The target is the iron dicitrate transport regulator FecR.

Target sequence: MKHDAPIAPAIVEQASEWLMLQWGGELKGEQRQAFARWQAADPEHRRAWQRLQQLQHTLGGVPADSARAVLRDTPDTQRRAALKLLGLLLVAGGSGYLVQRSEPWRAAFAELRTATGEIRHMTLSDGTQLDLNSDSAVDLRFSATERRIRLIRGEVLLTSGHDASRPLIVETPAGDVQALGTRFAVRELPDGSRVDLYEGCLRVTPLQGAPVHMQAGDSLWFNARQSTALPAVSANASSWTEHRLVAERQPLGEFVAQLSRYRPGLLRCDQAVSNLLLTGVFPLNDTDAILAALERSLPVHVQAVTRYWVTIKARI

Starting binder sequence: MIREILKEPMFALVNGEEVVFKYDEENDRLYLERNGERVYKEGEDASEEERKVLRLFERVVKRELA

Predicted complex (target, then binder):
Amino acid sequence: MKHDAPIAPAIVEQASEWLMLQWGGELKGEQRQAFARWQAADPEHRRAWQRLQQLQHTLGGVPADSARAVLRDTPDTQRRAALKLLGLLLVAGGSGYLVQRSEPWRAAFAELRTATGEIRHMTLSDGTQLDLNSDSAVDLRFSATERRIRLIRGEVLLTSGHDASRPLIVETPAGDVQALGTRFAVRELPDGSRVDLYEGCLRVTPLQGAPVHMQAGDSLWFNARQSTALPAVSANASSWTEHRLVAERQPLGEFVAQLSRYRPGLLRCDQAVSNLLLTGVFPLNDTDAILAALERSLPVHVQAVTRYWVTIKARI
Amino acid sequence: MIREILKEPMFALVNGEEVVFKYDEENDRLYLERNGERVYKEGEDASEEERKVLRLFERVVKRELA
Repeated sequence: MKHDAPIAPAIVEQASEWLMLQWGGELKGEQRQAFARWQAADPEHRRAWQRLQQLQHTLGGVPADSARAVLRDTPDTQRRAALKLLGLLLVAGGSGYLVQRSEPWRAAFAELRTATGEIRHMTLSDGTQLDLNSDSAVDLRFSATERRIRLIRGEVLLTSGHDASRPLIVETPAGDVQALGTRFAVRELPDGSRVDLYEGCLRVTPLQGAPVHMQAGDSLWFNARQSTALPAVSANASSWTEHRLVAERQPLGEFVAQLSRYRPGLLRCDQAVSNLLLTGVFPLNDTDAILAALERSLPVHVQAVTRYWVTIKARI
Repeated sequence: MIREILKEPMFALVNGEEVVFKYDEENDRLYLERNGERVYKEGEDASEEERKVLRLFERVVKRELA
């Protein structure tokens, strides 16, 4: 009953404004903190946001190439007005069907998507291999002058087809990642973007910062203004492209963080056991089997408060 | 030295079943135990998944012994 009740129009309007800011680019700095505070301030704020995310997901499941083109070409003022009107119609309840079918909403959502636990593999028109990780979204923007891939959410791994006349570029809210005959992954994070380079070279250009060159083995975090070198990429970090996790003397806390990406809900690892090491190979087709194997082979207990709230803790 | 390395848990899921990494001291070889039988990387009965798992375990053991 609560999930079907109308949401206050003011709350829907606030959620719609946050959605418009998110569409203009990833929320950064004080905006991100203000959004987190807004979500935490009222359960109705979270409900409104979840409803808009569900609407966004529903519209993304419909063929919408024409609708995406229209919204993309729409001036920001008209787009804001359309989103506010759609939000108000959702609150009114009687016009929710019209909102779900609207061209601006359909055009706002990504061309390629994966659900939680879904991994997709495809070959692009230029021969580039694209692997799309769990809960991810990208748009393809290939043109006569460049091969542009816009990473909207999640993580993508690319094995570049070479084309001297058209660079391959992964666009993020933080800047551009230009591939030079490469195998690499780009992952969007709440506070920036992460790039792991397996083969070849990359050039990373933050929106407001100096270009950074990467060589094979490098891992980098960057936002719009700066970049930070990370520890070298693990050879096993791309095992998800084969639908498995491979741990090689890996701390349990890190492994559990990886595993959590392939499950709905919360999966945490208590600090007391986070430094236990494991080595193993774990197919992603049944993550509950992975948890059971951890419990049998490590001195841990897997406590499931619900199927969506699981904690790995020390065995008594 | 190999016994000390094997104290760390090394295990995998193969066809939904947990397999545990073991060491054959007499032949200086690593194996998986499946239904009470030993599965070696070189064995005709080993699947490709089992060979991949055994190669990983061998790499870890060699790294730790070096």

All structures and binding effects described here are computed predictions, and none comes from a laboratory test.

The first candidate carries E to I at position 18, a substitution predicted to reduce affinity for the target. In the starting design, E18 on the binder's second strand meets a target helix, resting against A293, forming a salt bridge with R296 and hydrogen bonding to S297. Isoleucine can make neither polar interaction, which may be why the variant has no reliably modelled placement.

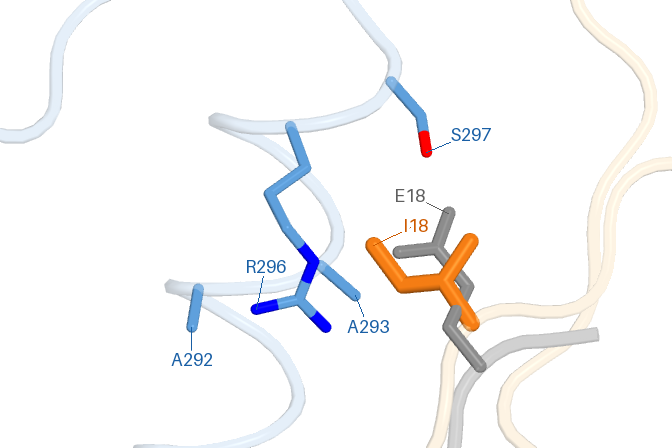
E to I at position 18 beside target A293, R296 and S297, with the old side chain gray, the new one orange and target residues blue. Throughout, dashed lines are the polar contacts of just the one model drawn; the text follows the consensus of the predictions, so the two can differ.

Following F to M at position 11, predicted affinity decreases relative to the running best, still the starting design. F11, on the binder's first strand, lies among target L278, F282, A293, L294 and S297, while its backbone hydrogen bonds to that of T279. Methionine yields no dependable complex, suggesting that a flexible hydrophobic chain cannot stand in for the flat ring.

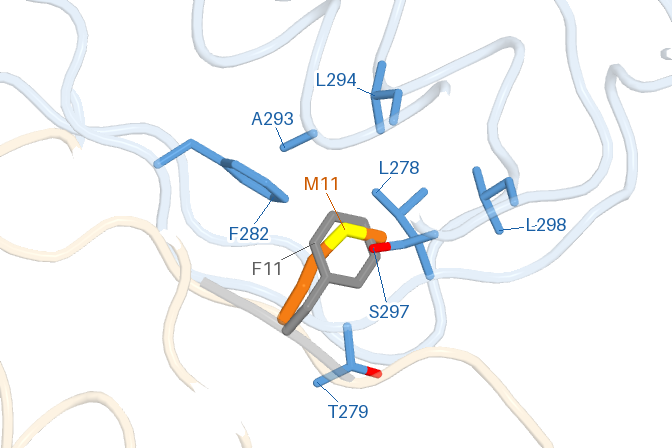
F to M at position 11, with target L278, F282, A293 and L294.

With F to V at position 11, affinity is estimated to be lower than that of the running best. Valine suits a strand but is probably too short to fill the hollow between target L278, F282 and L294, and its binding mode is uncertain.

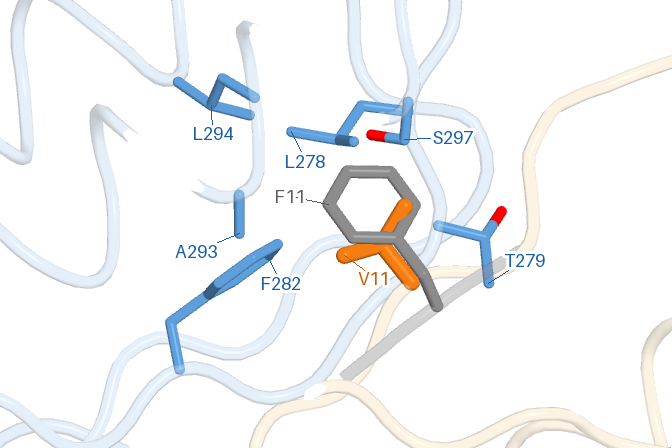
F to V at position 11, with target L278, F282 and L294.

The next candidate has E to A at position 18, and modelled binding drops. A methyl group cannot pair with target R296 or S297, and no trustworthy arrangement emerges. Since small and bulky nonpolar replacements both lose ground, the carboxylate seems to be what matters.

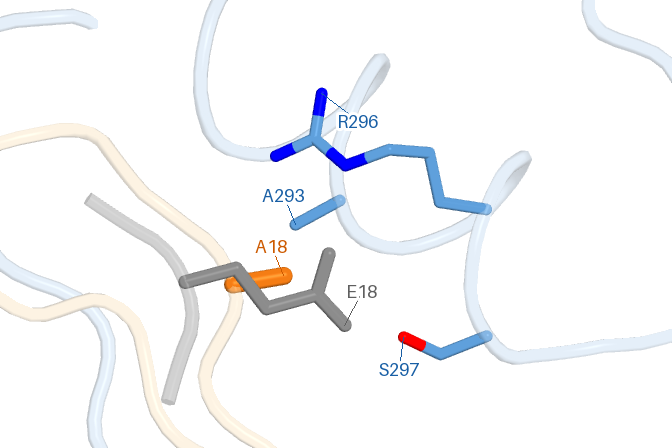
E to A at position 18, with target A293, R296 and S297.

Substituting F to H at position 11 is predicted to reduce affinity, and leaves the docking unresolved. Histidine keeps a flat ring, but a smaller, polar one that is probably costly to bury against target leucines and F282. The site appears to need both size and hydrophobicity.

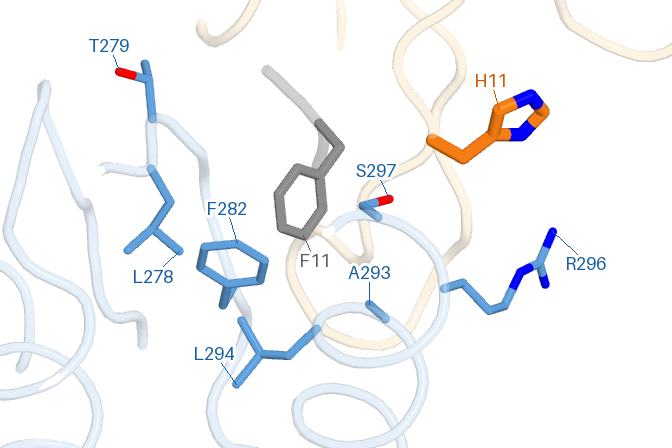
F to H at position 11, overlaid on the earlier design's pose, with target L278, F282 and L294.

After E to D at position 50, predicted affinity increases greatly over the running best. This position in the binder's second helix has no consistent contact with the target, before or after the acidic side chain is shortened. Elsewhere, binder F11 gains contact with target L298 and binder E18 settles against target R296, while binder L56 loses touch with target V246. A subtle reseating of the binder may be responsible, though the contacts do not show how the edit would cause it. D50 is carried forward in the new running best.

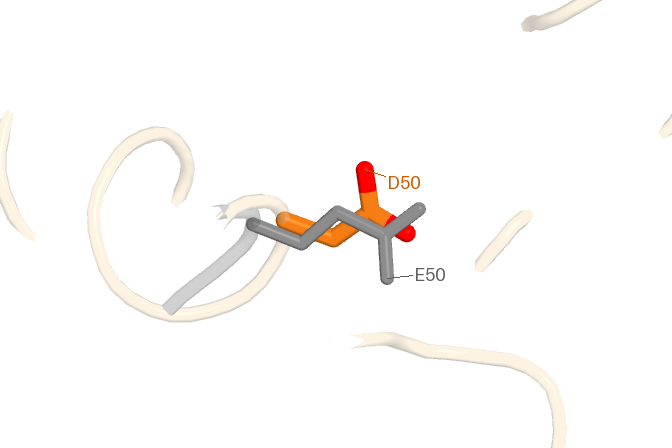
E to D at position 50, with no target residue near enough to be drawn.

With F to L at position 21, affinity is estimated to be higher than that of the running best. Neither residue at this site on the binder's second strand steadily engages the target. The interface even loses a backbone hydrogen bond between binder P9 and target T279, so the contacts leave the gain unexplained. L21 joins D50 in the running best.

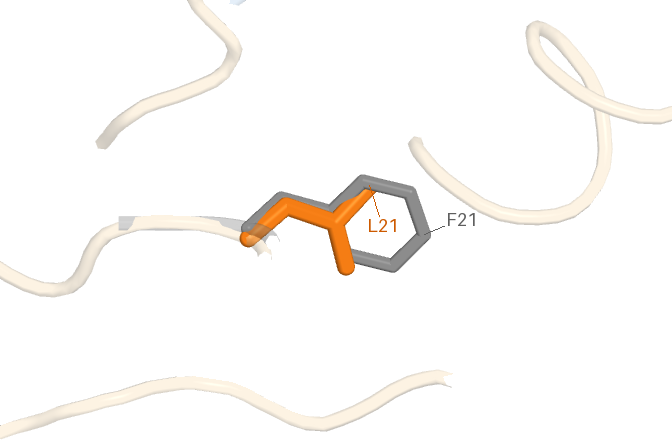
F to L at position 21, with no target residue near enough to be drawn.

For E to G at position 8, modelled binding drops sharply. E8, in the loop before the binder's first strand, forms a salt bridge with target R249 and leans on L277. Glycine removes the side chain that makes both contacts and may also loosen the loop. The complex can no longer be modelled with confidence.

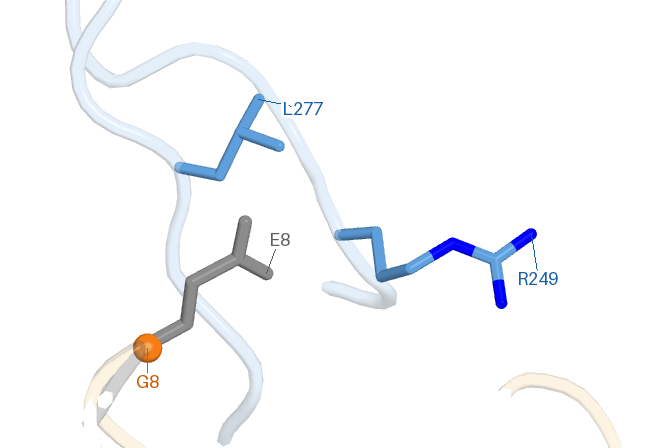
E to G at position 8, with target R249 and L277.

The F to N substitution at position 57 is predicted to reduce affinity greatly. F57 extends from the binder's second helix onto target strand residues T279 and G280, where glycine's lack of a side chain leaves room for a ring. Asparagine, smaller and polar, probably covers this patch poorly, and the variant finds no convincing fit.

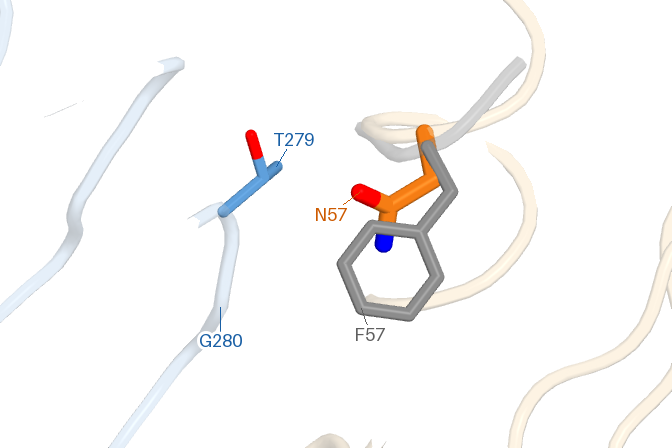
F to N at position 57, overlaid on the earlier design's pose, with target T279 and G280.

Following E to W at position 8, predicted affinity decreases against the running best. Tryptophan keeps the contact with target L277 but gives up the salt bridge to R249. The setback is milder than with glycine, which suggests that packing and charge each contribute and that glutamate supplies both.

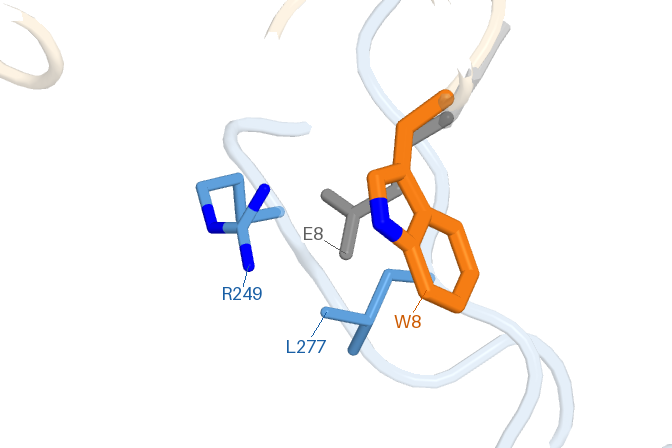
E to W at position 8, with target R249 and L277.

With P to L at position 9, affinity is estimated to be far lower than that of the running best. Binder P9 touches target L298, whereas the leucine variant cannot be placed reliably. Both residues are nonpolar, so the likelier loss is proline's compact shape or its restraint on the loop leading into the first strand.

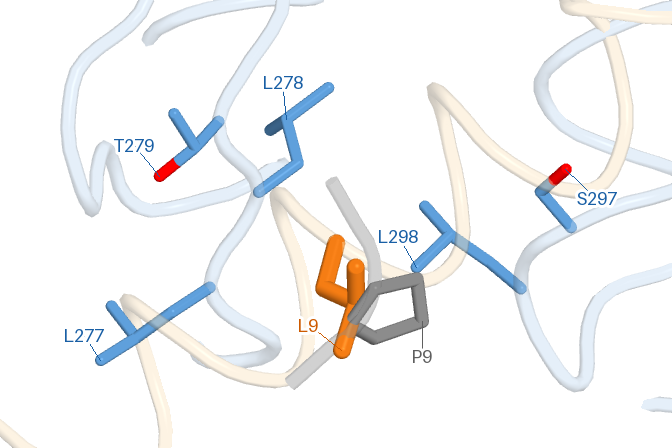
P to L at position 9, overlaid on the earlier design's pose, with target T279, S297 and L298.

For A to R at position 12, modelled binding falls steeply. Binder A12 sits against target V281, between binder F11 and L13, whose backbones both hydrogen bond to the target's strand. A long, charged side chain plausibly crowds this close pairing, although the resulting structure is too uncertain to show it.

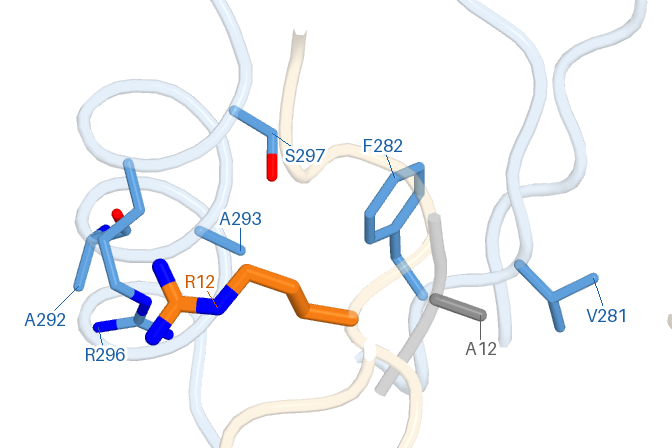
A to R at position 12, overlaid on the earlier design's pose, with target V281, F282 and R296.

The F to V substitution at position 11, now made alongside D50 and L21, is again predicted to reduce affinity. This time the contacts can be read. V11 makes backbone hydrogen bonds to target T279 and V281, but of the ring's packing partners it keeps only S297, losing L278, F282, A293, L294 and L298. Binder P9 also parts from L298, and binder E18 loses its contact with A293 and its hydrogen bond to S297. Strand pairing apparently cannot make up for the missing ring, which may also steady nearby contacts.

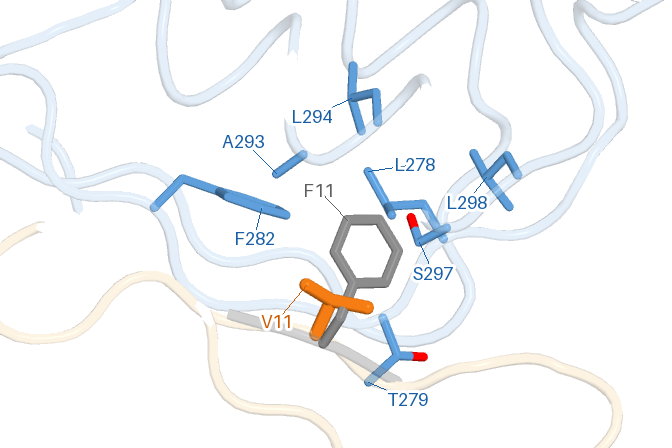
F to V at position 11, with target T279, F282, L294, S297 and L298.

After F to Y at position 57, predicted affinity decreases markedly relative to the running best, and no credible docking remains. The only addition to the ring that covers target T279 and G280 is a hydroxyl, which may lack room or a hydrogen bonding partner. Together with the asparagine result, this suggests a snug site that disfavors polar groups.

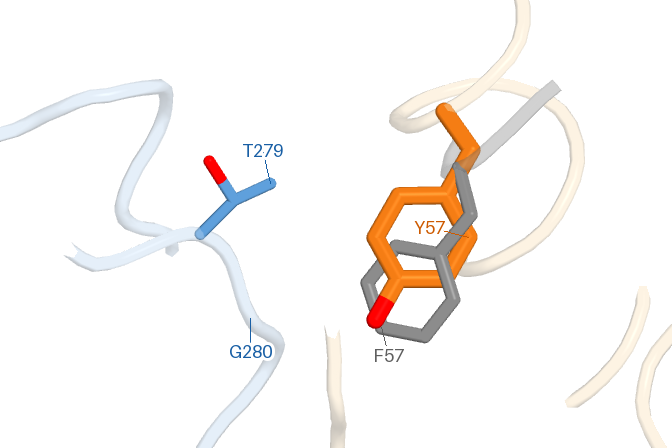
F to Y at position 57, with target T279 and G280.

With M to E at position 10, affinity is estimated to be far below that of the running best. M10, on the binder's first strand, lies against target T279. Glutamate may put an unpaired charge where methionine offers nonpolar surface, though no dependable structure is available to confirm this.

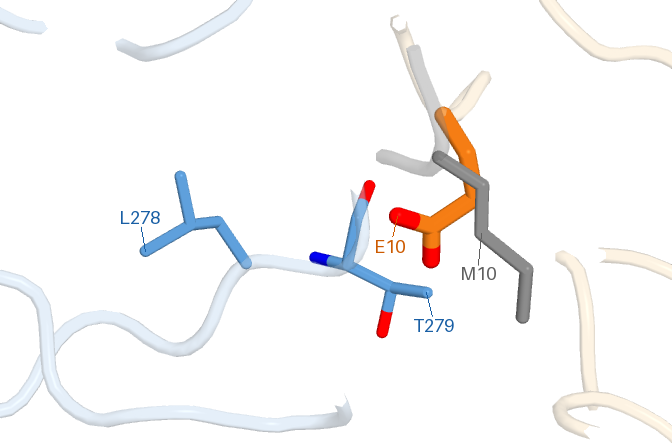
M to E at position 10, overlaid on the earlier design's pose, with target L278 and T279.

The best design overall combines E to D at position 50 with F to L at position 21. Its interface is modelled with confidence, and it is predicted to bind far better than the starting design.

Final binder sequence: MIREILKEPMFALVNGEEVVLKYDEENDRLYLERNGERVYKEGEDASEEDRKVLRLFERVVKRELA

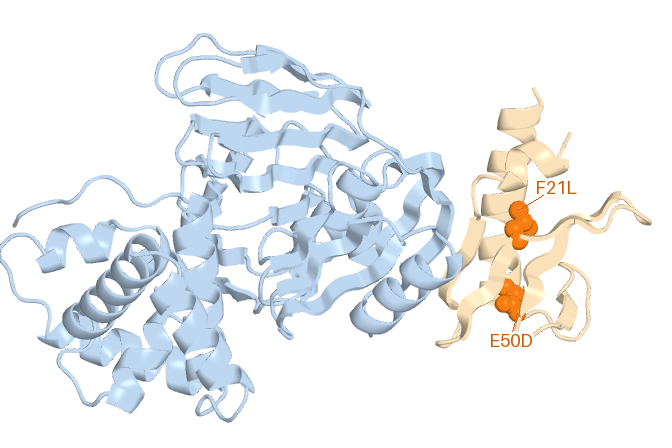
The whole final complex, with the target pale blue, the binder pale orange and the side chains that differ from the start as orange spheres.

The predictions favor a binder that pairs a strand with target T279 through V281 and fills the hydrophobic hollow beside it. Binder position 11 is best served by phenylalanine, supported by the unedited L13 against target F282, A289, I290 and A293. Around this anchor they favor proline at 9, nonpolar methionine at 10, small alanine at 12 and phenylalanine at 57 over target G280.

The polar contacts call for complementary charge, with glutamates at binder positions 8 and 18 facing target R249 and R296. In the final model, binder E49 and E64 also pair with target R244 and R249, and binder R59 and R63 with target E248, though no edit tests these pairs.

The predictions argue against removing the acids at 8 and 18, shrinking the side chain at 11, replacing the proline, adding bulk and charge at 12, or introducing polar groups at 10, 11 or 57. They favor keeping this contact surface and exploring conservative edits away from it, where D50 and L21 both improve computed binding.